Designing a minibinder for a polymerase nucleotidyl transferase domain

A tryptophan on a loop is the most distinctive residue of this site on the target, a polymerase nucleotidyl transferase domain-containing protein. The site also holds three aspartates, an arginine and two phenylalanines. Every complex described here is a computed model, and every binding outcome is predicted from such models, not measured.

Target sequence: MIDLPQEQLETVRRILSGHVHGAEIRVFGSRVQGNAKPWSDLDLVIIGNKKLELGALGDLREAFEESDLPIRIDVLDWHSISSEFRKVIQARFELL

Starting binder, 69 residues: SLEERLVPLYLGRLAEVPGVSPDERRDFEEKLRMHLLAVAGDPAAQIVAAAEAFARFVKGHNRRQRAAQ

Predicted starting complex, target first:
Amino acid sequence: MIDLPQEQLETVRRILSGHVHGAEIRVFGSRVQGNAKPWSDLDLVIIGNKKLELGALGDLREAFEESDLPIRIDVLDWHSISSEFRKVIQARFELL
Amino acid sequence: SLEERLVPLYLGRLAEVPGVSPDERRDFEEKLRMHLLAVAGDPAAQIVAAAEAFARFVKGHNRRQRAAQ
């Protein structure tokens, strides 16, 4: 269960659908661990077939920053993170 | 390790930011450690990741402070 109001999740999904296609999106961090605060980030990782181009990830981050979401969306590319951090995400996540 | 140096450094800098609660400090430390782990094995990226994590936290904290007026 992702600890975020449904209307905010719908906004996140809408923005993602306009920028990323054919990728799995996982939520990790406090909002899936049951210890989120109202101001906590939503932590996402994008798992596509290959590493996203830098401009694509930057555009996505900018879209989230320009939205009216009251919290920060922290986005990572699965293909750009360490194997150790992949294990942390794999241990506990929810599909978006 | 670089993480063992960077974490106390930025927690020290956070202590100079007014109005940061114990919960916010703990959240920042958690986010900092997560981002450092995400780029483990790359010291240059770790230095950048730590600076960016701190900047993002301070920006968000300042925005929340202004909204609370």

The binder meets the target mainly through helix 2, with further contacts from helix 3. Each variant is made from the running best and compared with it, beginning with the starting binder. Mutations carry forward only when a variant becomes the running best.

1. Binder K31, in helix 2, forms salt bridges with target D41, D43 and D74, while R64, in helix 3, rests against target W39. What do K31Q and R64K do together? Prediction: affinity is far lower. The binder cannot be placed reliably, so its new contacts are unknown. Removing a positive charge from among three aspartates is a plausible cause, though R64K may contribute.

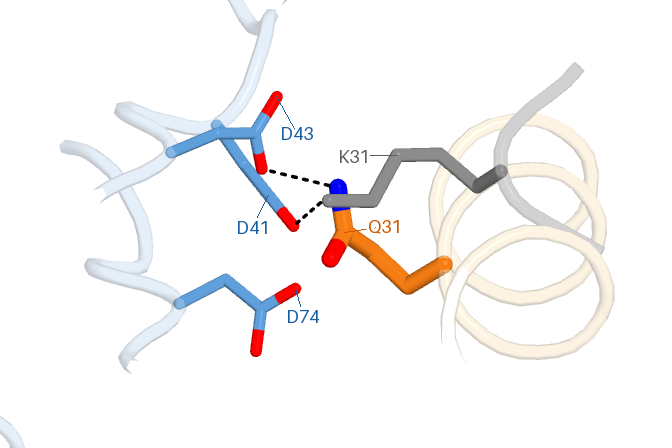
K31Q beside target D41, D43 and D74, with the old side chain gray, the new one orange and the target's residues blue. In every panel, a dashed line is a polar contact in that particular model; some don't hold up in repeat predictions, and the text doesn't count them.

2. Binder G60, in helix 3, only grazes target R72. How does G60D fare? Prediction: affinity is far higher, and this variant becomes the running best. The aspartate forms a salt bridge with R72, which apparently outweighs the cost of lying near the like charge of target D41.

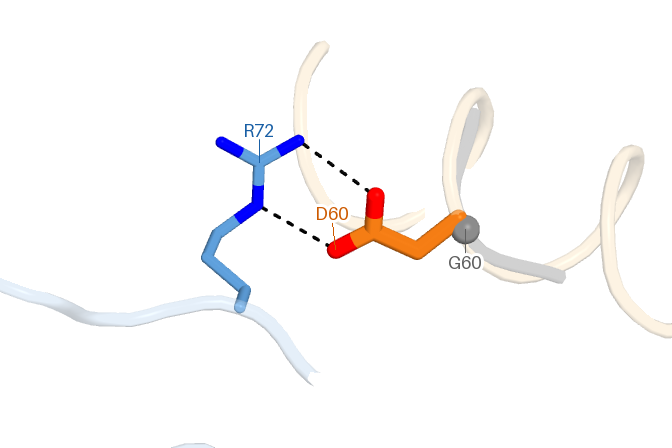
G60D with target R72.

3. Binder A38, in helix 2, sits against target I81 and F85 and shares a backbone hydrogen bond with S82. Binder D60 pairs with target R72. What follows from A38V and D60N? Prediction: much lower affinity. Valine keeps alanine's contacts and adds target L76, but asparagine hardly reaches R72. The lost salt bridge is a likely cause, although crowding by valine cannot be excluded.

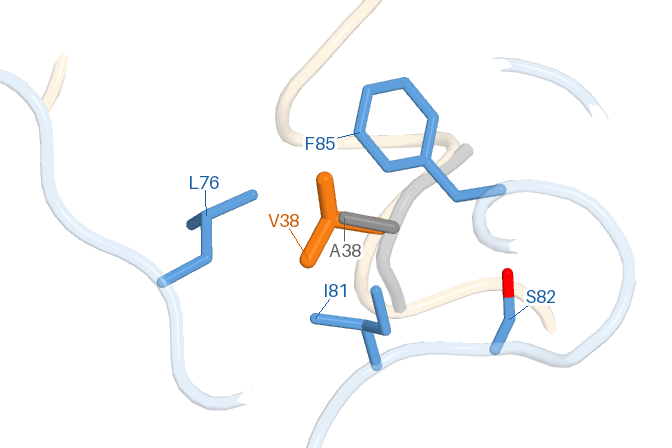
A38V among target L76, I81, S82 and F85.

4. Early in helix 2, binder D23 brushes target K37 and W39, and binder E24 lies against that tryptophan. What happens with D23G and E24V? Prediction: affinity falls far below that of the running best. Neither new residue holds a contact, and binder D27 also comes away from W39. Reduced cover of the tryptophan may be responsible, along with the weaker helix preference of glycine and valine.

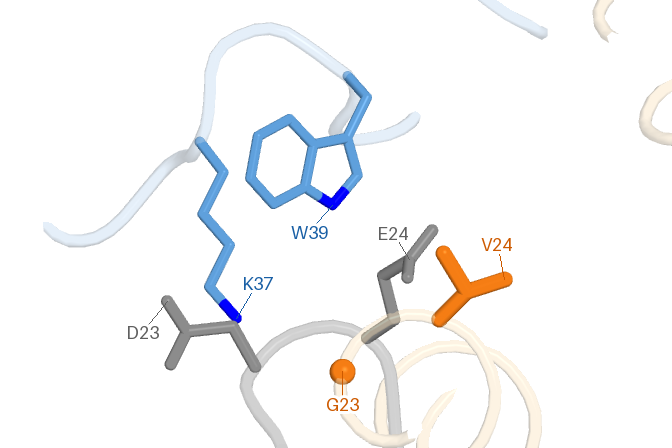
D23G and E24V near target K37 and W39.

5. In helix 3, binder D60 bridges to target R72, and R63 lightly touches target E65. Where do D60L and R63D take the design? Prediction: to far lower affinity. Neither replacement engages the target steadily, and a salt bridge from binder K59 to target E65 disappears too. Losing two charge pairs probably accounts for the drop.

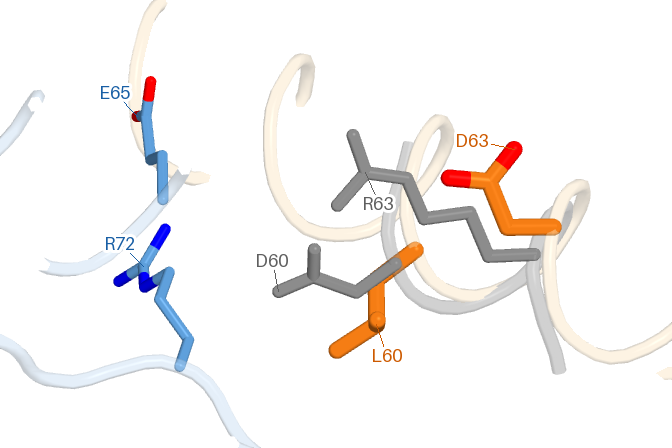
D60L and R63D with target E65 and R72.

6. Binder A38 nestles against target I81 and F85, while K59 pairs with target E65. What is the effect of A38L with K59E? Prediction: affinity is much lower. No dependable arrangement of the complex emerges. Leucine may be too bulky, and glutamate may repel E65, but the two effects cannot be separated.

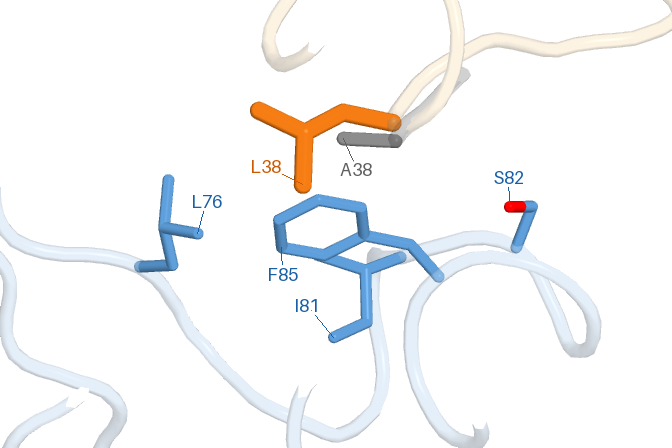
A38L with target L76, I81, S82 and F85.

7. Binder A40, in a loop, skims target S82 and E84, and R64 leans on target W39. How do A40N and R64M compare? Prediction: the variant has far lower affinity. Asparagine stays as peripheral as alanine, whereas methionine leaves W39. Binder E24 and D27 also stop packing there, although D27 gains a hydrogen bond to the ring. Thinner packing around the tryptophan seems the likelier explanation.

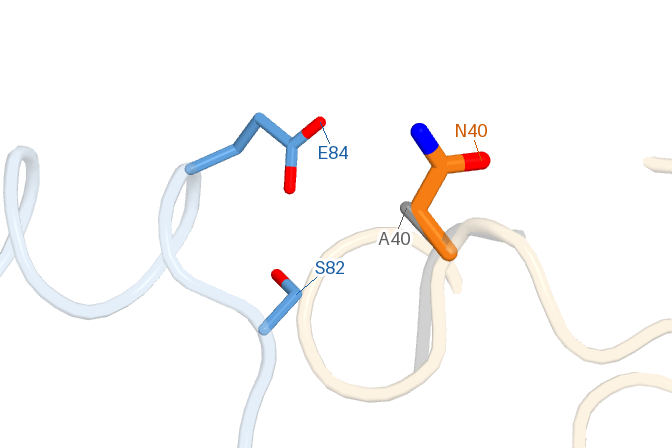
A40N beside target S82 and E84.

8. Binder M34, in helix 2, lies against target F28 and F85. What does M34I alone do? Prediction: it makes affinity far lower. The model settles on no trustworthy placement, so contacts cannot explain the result. Perhaps the shorter, branched isoleucine cannot reach both rings as flexible methionine does.

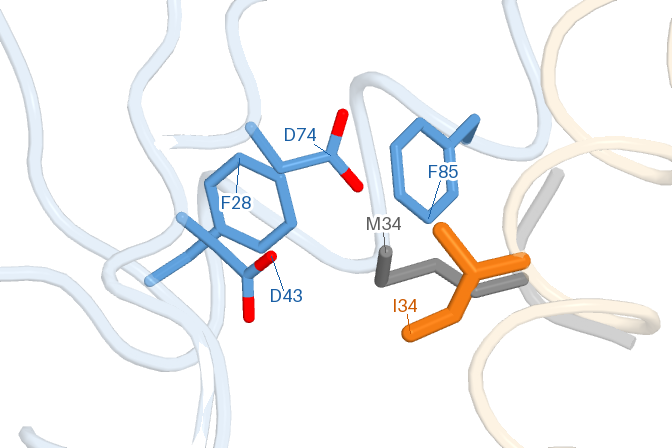
M34I with target F28, D43, D74 and F85.

9. The same binder methionine, touching target F28 and F85, also has target aspartates nearby. What about M34K? Prediction: affinity is again much lower. Lysine retains F85 and bridges to target D43, but F28 is released, and binder K31 loses its bridges to target D43 and D74. The new charge pair seems to come at the expense of established ones.

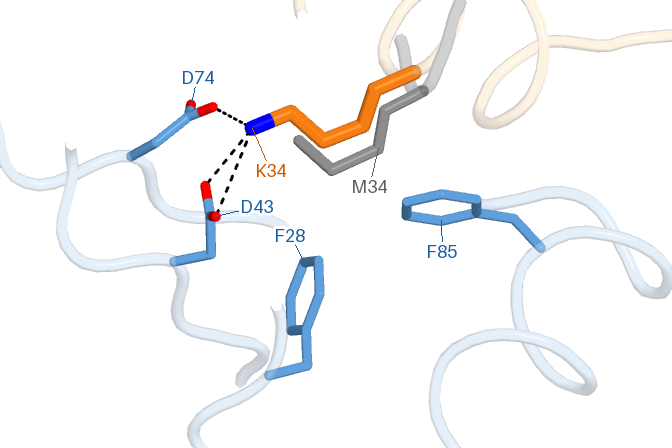
M34K with target F28, D43, D74 and F85.

10. Binder H35, in helix 2, hydrogen-bonds to target D74. How does the design respond to H35D? Prediction: with far lower affinity. The aspartate makes no lasting contact, and binder D27, K31 and A38 lose packing against target W39, D41 and I81 respectively. A negative charge facing D74 probably unsettles the helix along the site.

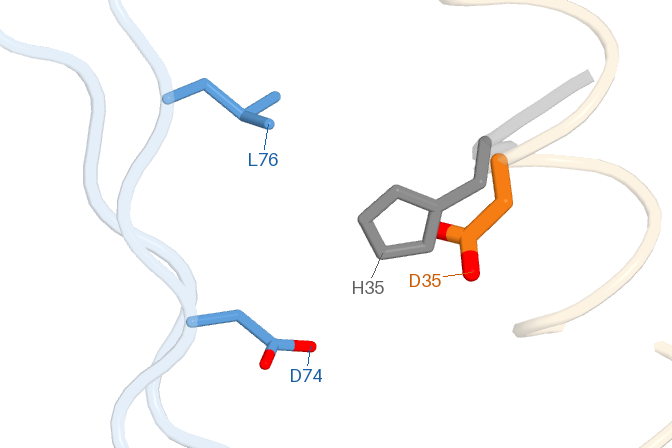
H35D near target D74 and L76.

11. Binder V39, at the end of helix 2, has no stable target contact, while R56, in helix 3, presses against the similarly charged target R72. What comes of V39T and R56N? Prediction: affinity is higher, and both mutations join G60D in the running best. Asparagine still touches R72, threonine remains uninvolved, and binder D27 trades packing on target W39 for a hydrogen bond. Relief of charge repulsion is the likely reason, though neither mutation is tested alone.

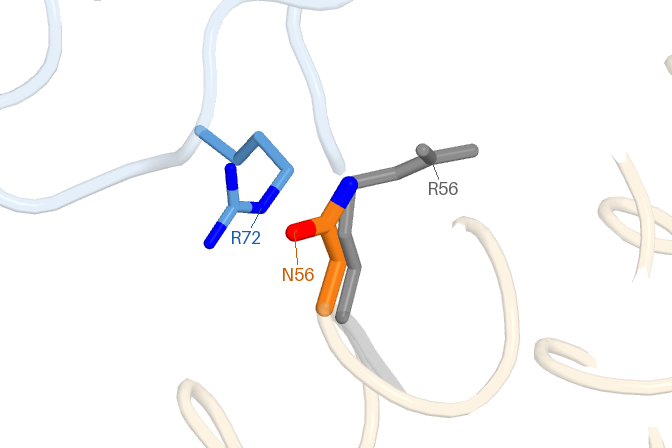
R56N beside target R72.

12. Binder A38 contacts target I81, S82 and F85, and K59 forms a salt bridge with target E65. What do A38K and K59E bring? Prediction: a large fall in affinity. Lysine keeps alanine's contacts and reaches target L76, while glutamate switches to target R72. Target E65 loses its bridges to both binder positions 59 and 63, and binder D27 loses its bond to target W39. Those losses, or a charge among nonpolar side chains, could be responsible.

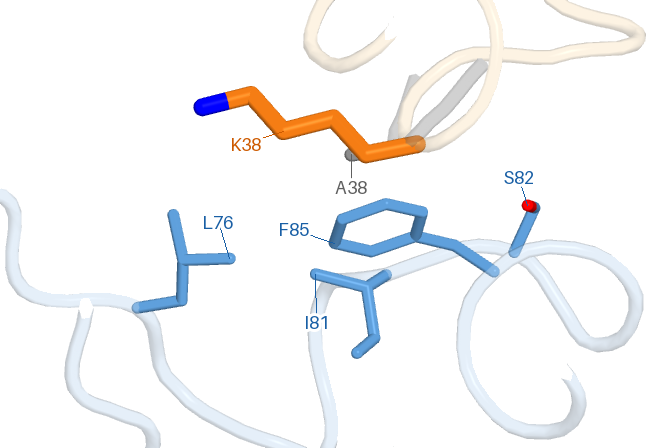
A38K among target L76, I81, S82 and F85.

13. Binder D23 now only brushes target W39, while K31 holds target D41, D43 and D74. Which way do D23F and K31H move the design? Prediction: affinity ends up far lower. Phenylalanine settles against target K37 and W39, but histidine scarcely reaches D41 and D74, and binder D27 loses its hydrogen bond. Shorter and mostly neutral, histidine probably cannot replace lysine's salt bridges.

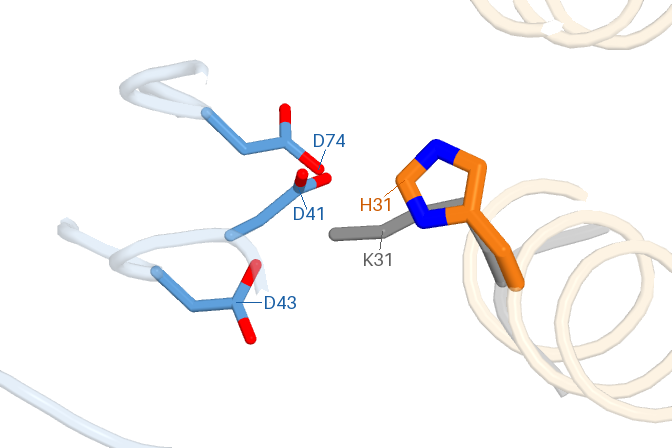
K31H with target D41, D43 and D74.

14. Binder D27, in helix 2, hydrogen-bonds to target W39, and N62, in helix 3, makes no regular contact. What results from D27Y and N62R? Prediction: higher affinity, making this the running best. Tyrosine lies against target W39 and S40 and hydrogen-bonds to both the backbone and side chain of D41. Binder D23 gains a salt bridge to target K37. Since the arginine finds no steady partner, tyrosine is the likelier contributor, but its effect is not isolated.

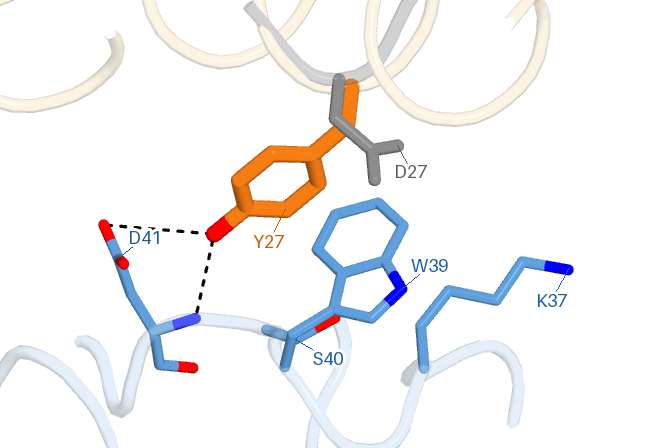
D27Y with target K37, W39, S40 and D41.

15. Binder L37, late in helix 2, rests on target E84 and F85, and its backbone hydrogen-bonds to S82. What does L37P do? Prediction: affinity is much lower. The hydrogen bond survives, but both packing contacts vanish. Proline, lacking a backbone NH, may also distort the helix.

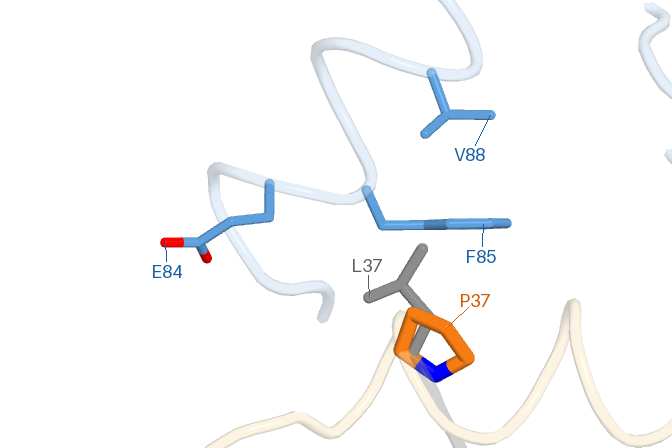
L37P near target E84, F85 and V88.

16. Binder K31 bridges the three target aspartates, and D60 pairs with target R72 while lying close to D41. How do K31L and D60K fare? Prediction: affinity is far lower than for the running best. Leucine just grazes target D41 and D74. The new lysine bridges to D41 and bonds to the backbone of target W39, while binder Y27 loses its bond to the D41 side chain. The gains apparently cannot repay four lost salt bridges.

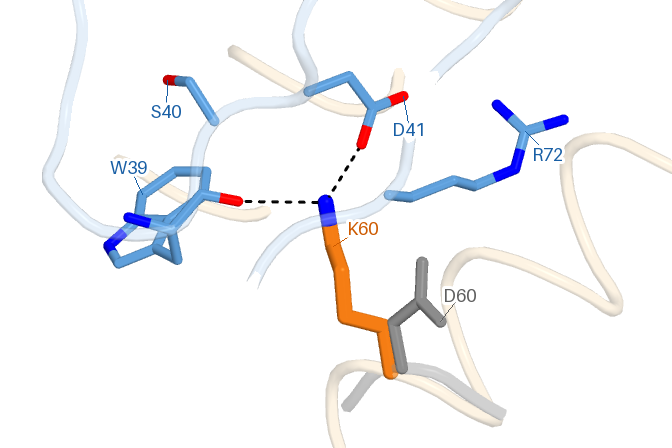
D60K with target W39, S40, D41 and R72.

17. Binder L37 packs against target E84 and F85, and A40 sits at the fringe of target S82 and E84. What happens with L37V and A40Q? Prediction: affinity is about the same, so the running best stands. Valine preserves the packing and the backbone bond to S82, and glutamine stays marginal. A smaller nonpolar side chain appears sufficient at position 37 if it keeps these contacts.

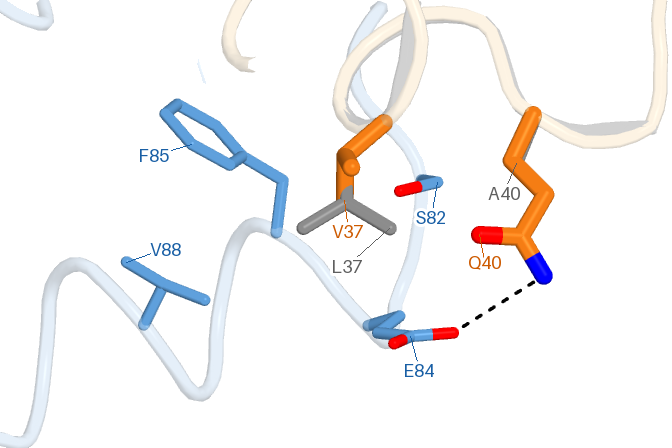
L37V and A40Q with target S82, E84, F85 and V88.

18. Binder D23 now touches target K37 and forms a salt bridge with it. What is the effect of D23M? Prediction: affinity is essentially unchanged, and the mutation is not kept. Methionine gives up the bridge but lies against both target K37 and W39, so added packing may offset the lost charge pair.

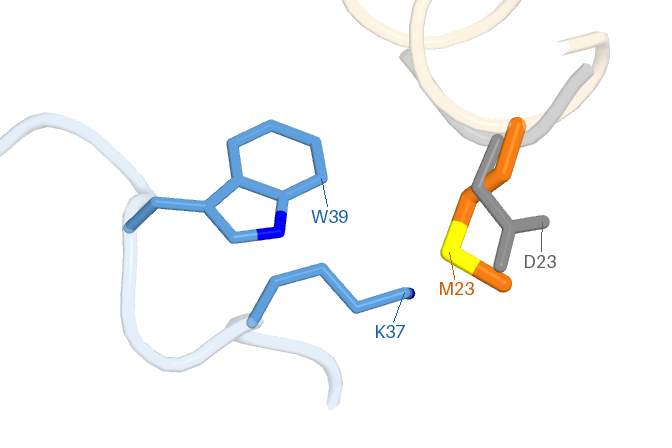
D23M beside target K37 and W39.

The overall best is variant 14, which carries D27Y, V39T, R56N, G60D and N62R. Its predicted affinity is far higher than the starting binder's, and its interface is modelled with confidence.

Final sequence: SLEERLVPLYLGRLAEVPGVSPDERRYFEEKLRMHLLATAGDPAAQIVAAAEAFANFVKDHRRRQRAAQ

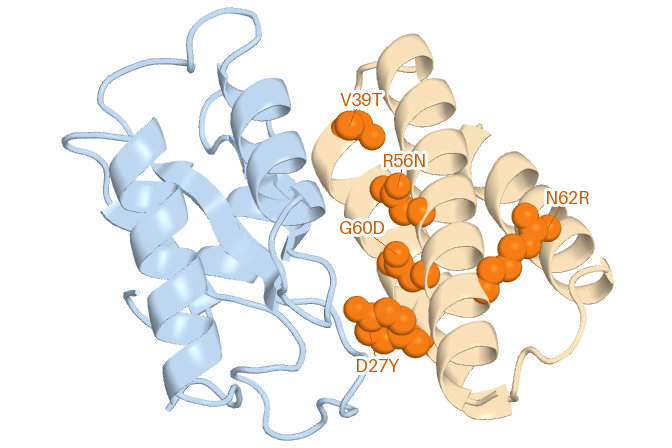
The whole final complex, with the target pale blue, the binder pale orange and the side chains that differ from the start as orange spheres.

In helix 2, the predictions favor a lysine at binder position 31 facing target D41, D43 and D74, with histidine at 35 bonding to D74. They favor methionine at 34 against target F28 and F85, and leucine or valine at 37. Alanine is the safest choice at 38, although larger residues appear only alongside other mutations. The backbones at 37 and 38 hold target S82.

Around target W39, the favored arrangement has binder E24, Y27 and R64 all packing on the tryptophan. In helix 3, aspartate at 60 opposite target R72 is the clearest single gain, accompanied by neutral asparagine at 56 and lysine at 59 for target E65. Binder positions 23 and 40 allow some variation, and 39 and 62 make no steady contact.

The predictions disfavor isoleucine or lysine at 34, aspartate at 35 and proline at 37, as well as variants that remove the charge at 31 or 60, reverse it at 59, or uncover target W39. A new salt bridge that displaces established ones tends to come with lower predicted affinity.